# Designing an antibody Fv against a Euechinoidea lipocalin-family protein

The target is a lipocalin/cytosolic fatty-acid binding domain-containing protein from Euechinoidea: MVSVDLSGSWKLVSSENLDKFLKACGVGLVHRTMACKVNPTVDIKQDGGGTFEIATRTPLNKQEMRFKVDEVFKGNIPWEKSDREMKASWEDEKLVIRMMDDVDGSEPVFARYIDGEQLVLAQSKKGVESKRYFQRITQTKERNQ

The starting Fv, numbered sequentially along each chain: VH: QVQLLESGAELARPGASVKLSCKASGYTFTDQFAQWVRQRPGQGLEWIGAIREDNGATRYSQKFKGKATLTADTSSSTASMQLSSLASEDSAVYYCARKKPPLEYWGQGTSVTVSS VL: DIQMTQSPSSLSASLGGKVTITCKANQDIDDDLAWYQHKPGKGPRLLIYYASKLLSGISSRFSGSGSGRDYSFSISNLEPEDAATYYCLQHKTPPRTFGGGTKLEIK

A model of the two together, with the target as the first chain:
Amino acid sequence: MVSVDLSGSWKLVSSENLDKFLKACGVGLVHRTMACKVNPTVDIKQDGGGTFEIATRTPLNKQEMRFKVDEVFKGNIPWEKSDREMKASWEDEKLVIRMMDDVDGSEPVFARYIDGEQLVLAQSKKGVESKRYFQRITQTKERNQ
Amino acid sequence: QVQLLESGAELARPGASVKLSCKASGYTFTDQFAQWVRQRPGQGLEWIGAIREDNGATRYSQKFKGKATLTADTSSSTASMQLSSLASEDSAVYYCARKKPPLEYWGQGTSVTVSS
Amino acid sequence: DIQMTQSPSSLSASLGGKVTITCKANQDIDDDLAWYQHKPGKGPRLLIYYASKLLSGISSRFSGSGSGRDYSFSISNLEPEDAATYYCLQHKTPPRTFGGGTKLEIK
Repeated sequence: MVSVDLSGSWKLVSSENLDKFLKACGVGLVHRTMACKVNPTVDIKQDGGGTFEIATRTPLNKQEMRFKVDEVFKGNIPWEKSDREMKASWEDEKLVIRMMDDVDGSEPVFARYIDGEQLVLAQSKKGVESKRYFQRITQTKERNQ
Repeated sequence: QVQLLESGAELARPGASVKLSCKASGYTFTDQFAQWVRQRPGQGLEWIGAIREDNGATRYSQKFKGKATLTADTSSSTASMQLSSLASEDSAVYYCARKKPPLEYWGQGTSVTVSS
Repeated sequence: DIQMTQSPSSLSASLGGKVTITCKANQDIDDDLAWYQHKPGKGPRLLIYYASKLLSGISSRFSGSGSGRDYSFSISNLEPEDAATYYCLQHKTPPRTFGGGTKLEIK
């Protein structure tokens, strides 16, 4: 079994097709416009037992997901008011989160993986796909202060 | 290359059952859904239903409830459809399809012929 | 269930010409519409999804448009290999439903 390390602090640097993806998810124009202008920071904690904590921060809110791979959990999709039952699994070195009530592939799917130096969030619904690219944040203590 | 390999043609008597299979091969998929469609001679396409491989959840068109039973085996990447109580109206070509809506990958179809 | 009315049921056209096929839903489907080409002995081939998005690798001679309940599909610069039956498919709400199909013949 191959495990990929997604842990770290990550800052959004670019997105592809986010507006069209959010439209396919039923998100209104105002909220789509706001979402496309913010650059979230994502903190991922990952242990060797498959337990994840993913915290996404924007100027407006903070959302957290905590789960163990292959176990059903309650998570929140940012533009939805109610929690959904979800499950995360490893699929070809990608951490993939799927909706438990999805029977025919119509529900959103979220995949996180490393591509070179970047964390990629690939998300799709009904054939409309978006990718968001994140760069690792390096915090350096000032040595000469 | 993704390929969907469907099982071979079936010839059956009225009242019998047949089980059709669809095996996915190629690059590993990120989705886990298989869907089935049929085409009767001289007719258009009809959606039968869908199955989610990891938990066996199914959804059927009302017309096919009781006629079709979908199953899946994730270890072999194979989806199956059993057609029961066959009648001449069930003679058709049956397709499997994958990769979430809009259904990008399709098998070449399995012919089922029901003759008296 | 959502009903799709596809027209015409058949048509003939000349090489190099243009054809347009329509699908009408009995309720709004919010662009959740795909177009397929189907030839005997083969599985359907996806051409257009989300009403107007061309699948990668498909010729730009194929196009789709429309919204709400009314959708159109066009083929320009017709080639001999375009002879096929074309179907729309709505995937807004299960059960997924196809239009009745349009058989295209090339003279």

All structures and outcomes here are computed predictions, and none has been tested by experiment.

## Heavy R59Q/light Y49S/light R96Q

Problem: Heavy R59 and light R96 both form salt bridges with target D104. Heavy R59 also touches target V103, light R96 hydrogen-bonds to target S106 and the D104 backbone, and light Y49 rests against target G127. What follows from replacing all three?

Solution: The modelled interface deteriorates, and the starting design remains the incumbent. No reliable pose emerges. Stripping both arginines from D104 may be responsible, but the mutations cannot be judged separately.

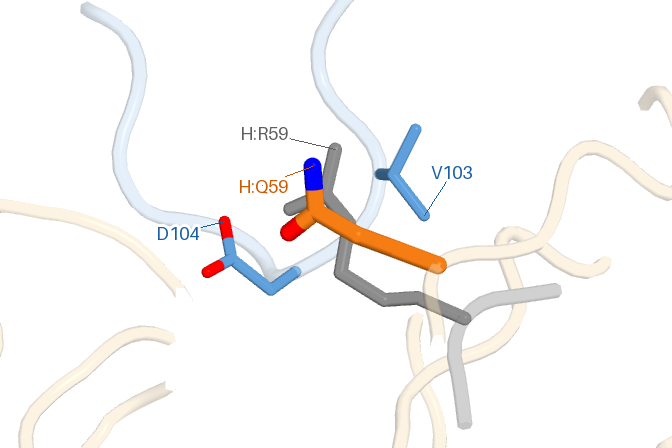
Heavy R59Q near target V103 and D104, with the old side chain gray, the new one orange and target residues blue. These views use one predicted model apiece and draw its polar contacts as dashes; the text follows the consensus of the predictions, so the two can differ.

## Heavy F33E

Problem: F33, in CDR-H1, lies against the target loop from D102 to G105. Can glutamate take its place?

Solution: The modelled interface deteriorates sharply, so the mutation is dropped. The binding pose becomes uncertain. Glutamate probably gives up the ring's broad packing surface while bringing negative charge close to target D102 and D104.

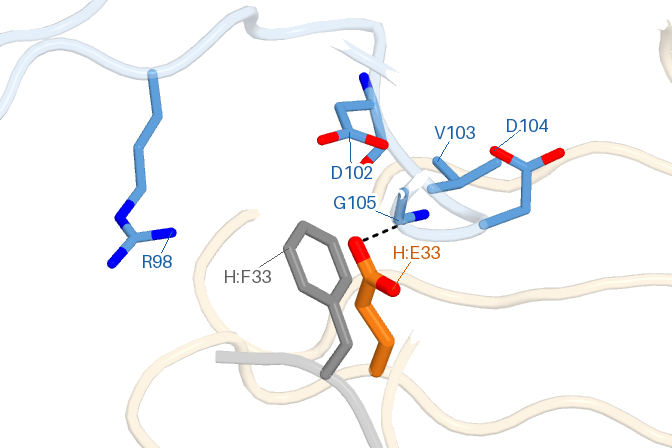
Heavy F33E with target R98 and D102 to G105.

## Light H91D

Problem: H91, in CDR-L3, only grazes target K126. How does aspartate compare?

Solution: The modelled interface improves, making this design the incumbent. D91 packs against K126 and hydrogen-bonds to it through its own backbone, while light D32 stops packing there. No new salt bridge appears, so a closer fit is a likelier reason than charge pairing.

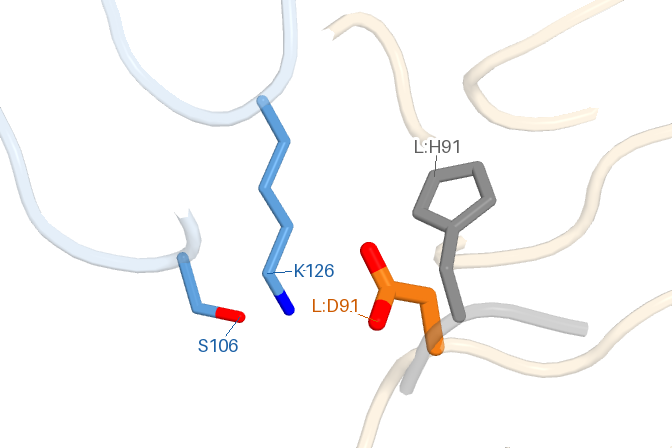
Light H91D with target S106 and K126.

## Light P94L

Problem: P94, also in CDR-L3, makes marginal contact with target D104. What does leucine's longer reach do?

Solution: The modelled interface holds about level, and the incumbent stays. L94 packs against D104, but that target residue loses its salt bridge with heavy R59 and its backbone's hydrogen bond with light R96. Heavy T30 also releases target R98. The gain and losses seem to cancel.

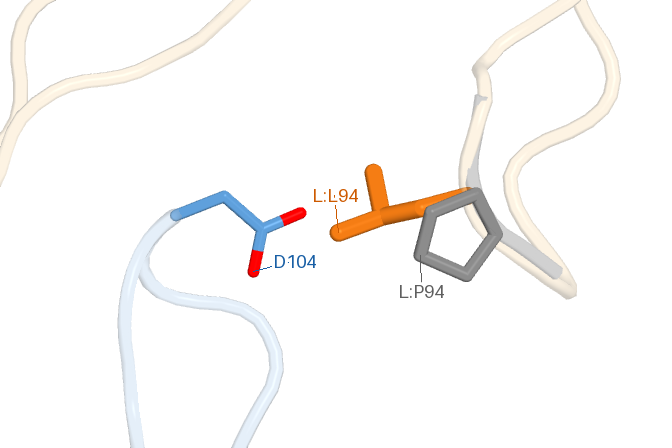
Light P94L beside target D104.

## Light D32S

Problem: D32, in CDR-L1, forms a salt bridge with target K126. What happens with a small, neutral serine?

Solution: Little changes in the quality of the modelled interface, and D32 is retained. S32 only brushes K126, and heavy R59 no longer packs against target V103. The salt bridge appears dispensable, perhaps because light D91 already engages the lysine.

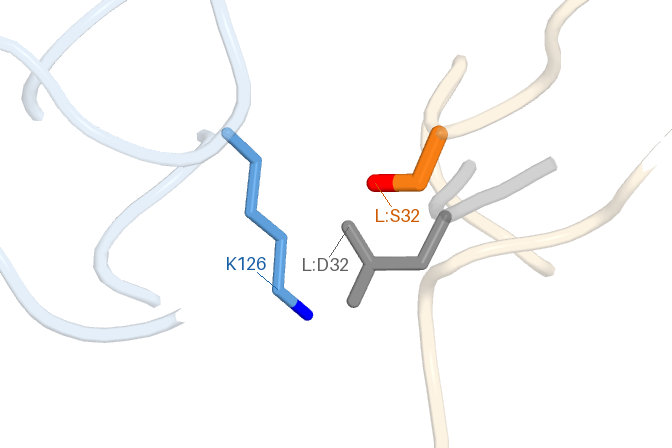
Light D32S beside target K126.

## Heavy R52T

Problem: R52, in CDR-H2, hydrogen-bonds to the backbone of target M99 and D102. Can threonine serve?

Solution: A large deterioration of the modelled interface rules this design out. No dependable pose is found. Arginine offers several hydrogen-bond donors at the end of a long side chain, and threonine probably cannot reach the same backbone oxygens.

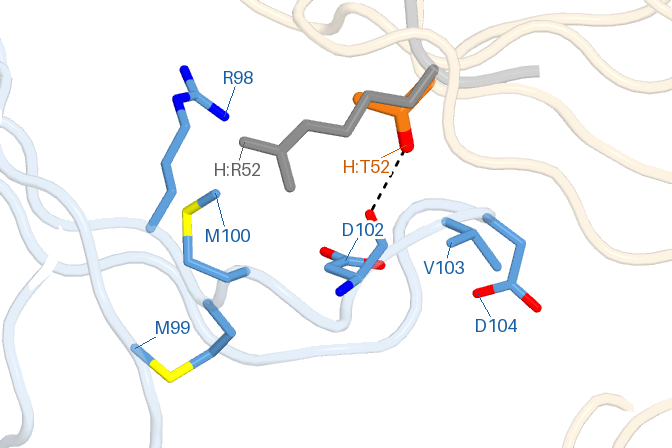
Heavy R52T with target R98 to M100 and D102 to D104.

## Heavy Q32F/heavy P102S/light S52D

Problem: Heavy Q32 skims target E91 and R98, while heavy P102 and light S52 have no lasting target contact. What comes of changing these peripheral positions?

Solution: The modelled interface deteriorates, and all three mutations are discarded. None of the new residues holds a steady contact, although light D32 regains packing against target K126. The contacts do not explain the decline.

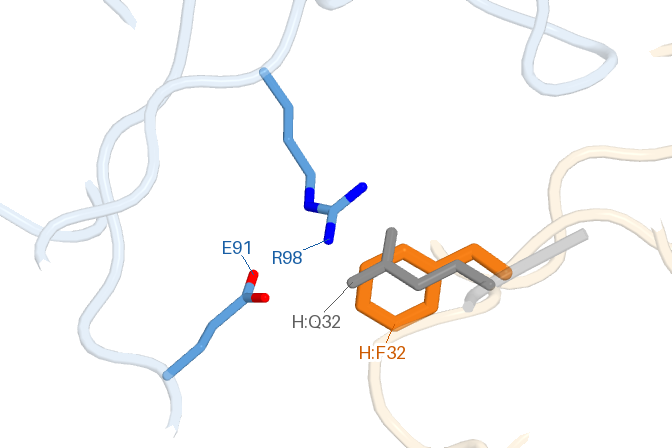
Heavy Q32F with target E91 and R98.

## Heavy F33R/light Y50V

Problem: Heavy F33 covers target D102 to G105, and light Y50, in CDR-L2, packs against target A24 and V128. How do arginine and valine fare?

Solution: The incumbent stays, because the modelled interface deteriorates. Heavy R33 packs along V103 to G105 and binds D102 by a salt bridge and a hydrogen bond to its backbone, but sits near the like-charged target R98. Light V50 touches target G127 and V128, leaving A24. Heavy T30 and R52 lose their hydrogen bonds to R98 and D102, respectively. Repulsion, disturbed neighbors or lost aromatic packing could each outweigh the new salt bridge.

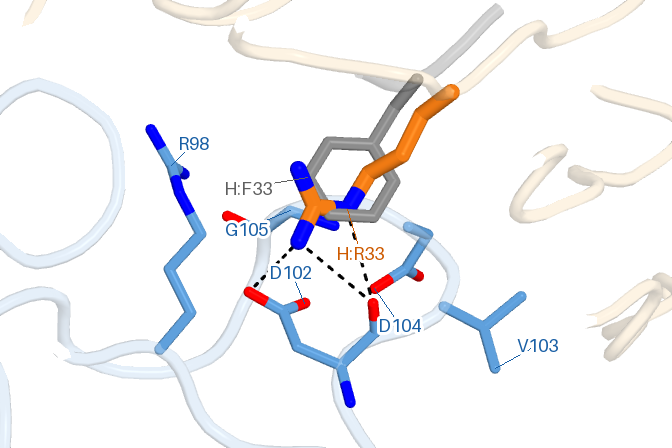
Heavy F33R with target R98 and D102 to G105.

## Heavy T30I/heavy R52K/light D32V

Problem: The heavy T30 backbone hydrogen-bonds to target R98, heavy R52 holds the target backbone at M99 and D102, and light D32 pairs with target K126. What do two branched hydrophobic residues and a lysine do here?

Solution: The modelled interface deteriorates severely, and nothing is carried forward. The pose is unresolved. Lysine keeps the charge but lacks arginine's flat array of donors, making heavy R52K a plausible cause, though it is not isolated.

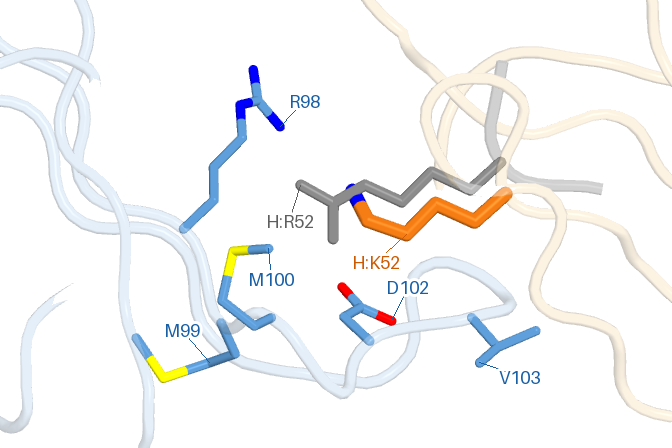
Heavy R52K with target R98 to M100, D102 and V103.

## Heavy P101Y/light D32V

Problem: Heavy P101, in CDR-H3, lightly touches target K126 and G127, and light D32 forms a salt bridge with K126. How does the design respond to tyrosine and valine?

Solution: This pair is rejected after the modelled interface deteriorates greatly. No convincing pose remains. Tyrosine may crowd the target loop or reshape CDR-H3. Valine could also contribute, since tolerance of serine at light 32 need not extend to a branched hydrophobic residue.

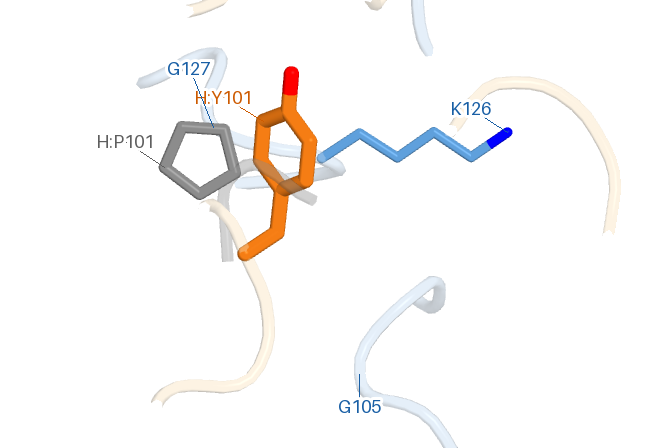
Heavy P101Y with target G105, K126 and G127.

## Heavy R52I/light D32E/light Y50S

Problem: Heavy R52 bonds to the backbone of target M99 and D102, light D32 pairs with target K126, and light Y50 contacts target A24 and V128. What is the combined effect of replacing them?

Solution: The modelled interface deteriorates steeply, leaving the incumbent in place. The complex cannot be positioned with confidence. Isoleucine's side chain donates no hydrogen bonds, which fits the other results at heavy 52, but the light mutations may share the blame.

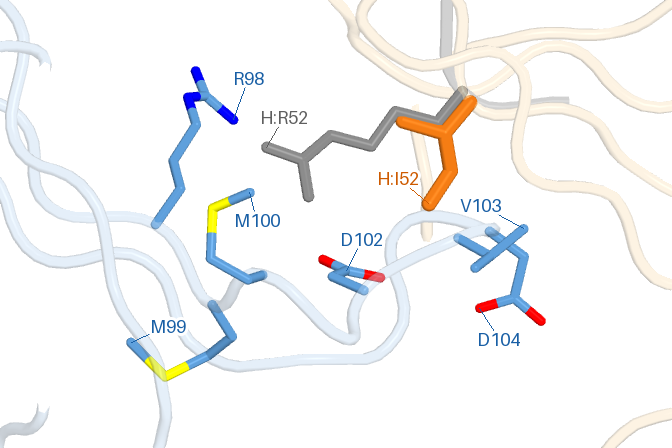
Heavy R52I laid onto the earlier design's pose, with target R98 to M100 and D102 to D104.

## Light D91Y/R96Y

Problem: D91 packs against target K126 and hydrogen-bonds to it through its own backbone. R96 meets target D104 with packing, a salt bridge and a hydrogen bond to the target backbone. What if both CDR-L3 residues become tyrosine?

Solution: The modelled interface improves greatly, and this design becomes the incumbent. Y91 preserves the K126 contacts, while Y96 packs against D104 and hydrogen-bonds to it. Heavy R52 and P101 gain packing against target V103 and S106, respectively. The rings may fill the space between the target loops better while retaining polar contacts, though neither mutation can be credited alone.

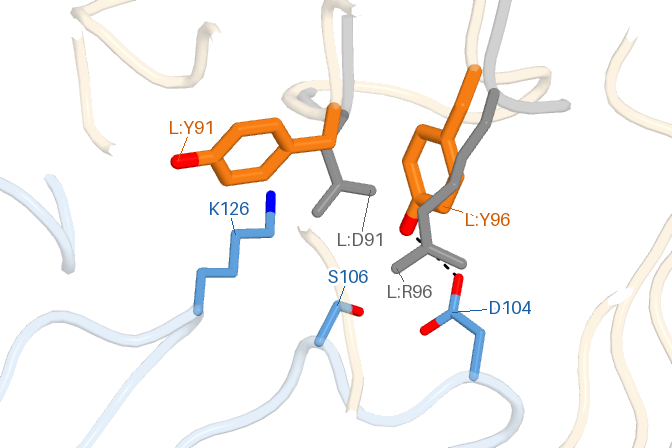
Light R96Y and D91Y with target D104, S106 and K126.

## Heavy F29S/heavy L103K/light K53N

Problem: None of these residues steadily contacts the target, though light K53, in CDR-L2, lies near target K20 in the starting design. Does changing them matter?

Solution: The modelled interface improves, and all three mutations enter the incumbent. Light N53 hydrogen-bonds to K20, while heavy S29 and K103 make no steady contact. Heavy R52 and K99 gain hydrogen bonds to the target backbone at V103 and D104, and heavy D31 nears the like-charged target E91. Heavy Q35, K100 and P101 lose contacts with target D104, G105 and S106, respectively. A neutral acceptor plausibly suits K20 better than another lysine, but indirect effects of the heavy mutations remain possible.

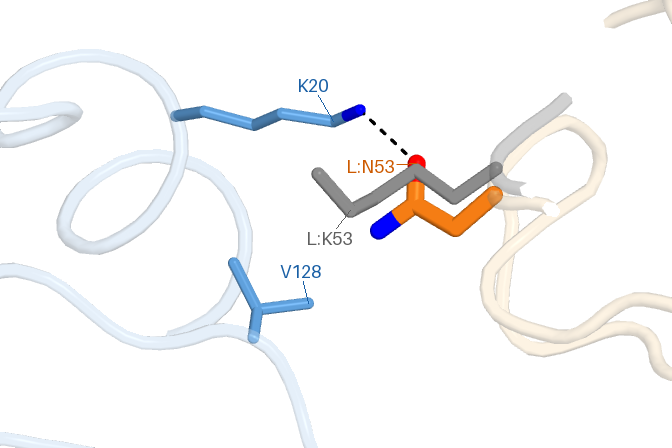
Light K53N with target K20 and V128.

## Light Y50L

Problem: Y50 now packs against target K20, A24 and V128 and hydrogen-bonds to the A24 backbone. Is leucine an adequate substitute?

Solution: The modelled interface deteriorates markedly, so Y50 stays. L50 reaches only V128. Light N53 releases K20, and heavy D31 loses a salt bridge with target R98, against which heavy Q32 now packs. Tyrosine's ring and hydroxyl seem necessary to span from the target strand to its helix, which valine also fails to do.

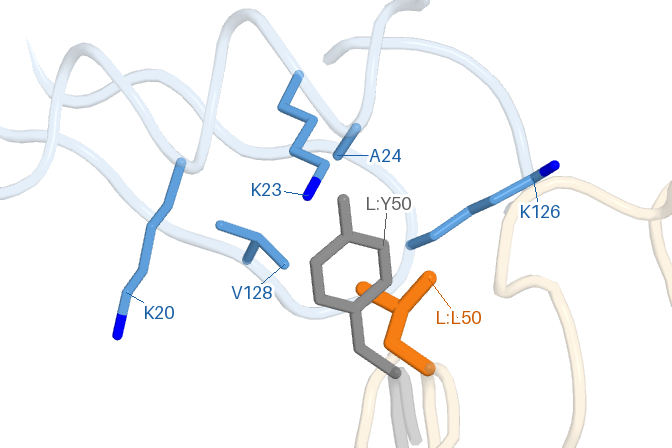
Light Y50L with target K20, K23, A24, K126 and V128.

## Heavy P102S

Problem: In the incumbent, P102 of CDR-H3 rests against target G127. What does serine do on its own?

Solution: The modelled interface deteriorates, and proline is kept. S102 hydrogen-bonds to target E129, light K92 gains a bond to target K126, and heavy Q32 packs against target R98. However, heavy P101 leaves target G105 and heavy D31 loses its R98 salt bridge. Proline may hold the loop in shape, which would also fit the earlier design containing this mutation.

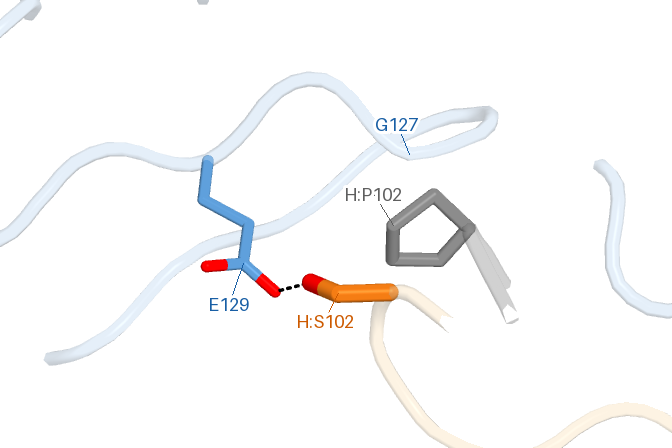
Heavy P102S with target G127 and E129.

## Light N53Y

Problem: N53 hydrogen-bonds to target K20. How does a bulky tyrosine compare?

Solution: The modelled interface is essentially unchanged in quality, and N53 stays. Y53 only grazes target N17, K20 and V128. Light Y50 stops packing against K20, and heavy D31 loses its R98 salt bridge. The asparagine's hydrogen bond therefore seems optional, and avoiding positive charge here may matter more.

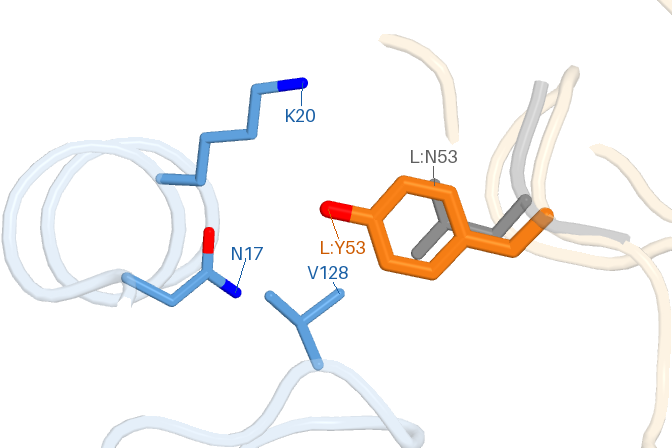
Light N53Y with target N17, K20 and V128.

## The best design

The best design carries heavy F29S/L103K and light K53N/H91Y/R96Y. Its modelled interface is confidently predicted and greatly improved over the start.

Its sequence: VH: QVQLLESGAELARPGASVKLSCKASGYTSTDQFAQWVRQRPGQGLEWIGAIREDNGATRYSQKFKGKATLTADTSSSTASMQLSSLASEDSAVYYCARKKPPKEYWGQGTSVTVSS VL: DIQMTQSPSSLSASLGGKVTITCKANQDIDDDLAWYQHKPGKGPRLLIYYASNLLSGISSRFSGSGSGRDYSFSISNLEPEDAATYYCLQYKTPPYTFGGGTKLEIK

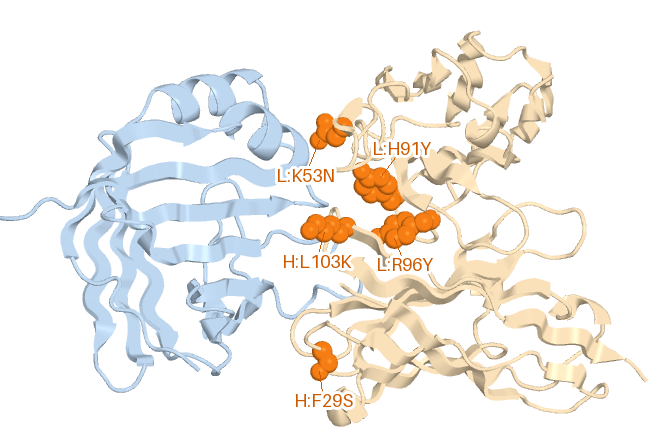
The whole final complex, with the target pale blue, the binder pale orange and side chains that differ from the start as orange spheres.

## What the predictions favor

The target loop from D102 to G105 is the center of the modelled site. The predictions favor phenylalanine at heavy 33 to cover it and arginine at heavy 52 to hydrogen-bond to the backbone at M99 and D102. Around target D104, the best design places heavy R59 for a salt bridge, heavy K99 for a backbone contact and light Y96 for packing and hydrogen bonding.

Near target K126 and G127, they favor tyrosine at light 91, tested together with Y96, and retained prolines at heavy 101 and 102. Light 50 needs tyrosine to link target V128 with the helix bearing K20 and A24. Light 53 accepts neutral asparagine or tyrosine, and light 32 tolerates serine.

The predictions disfavor an acid at heavy 33, replacing heavy R52, shrinking light Y50 and loosening CDR-H3. A new salt bridge or hydrogen bond is a poor guide by itself, since it can come at the cost of neighboring contacts.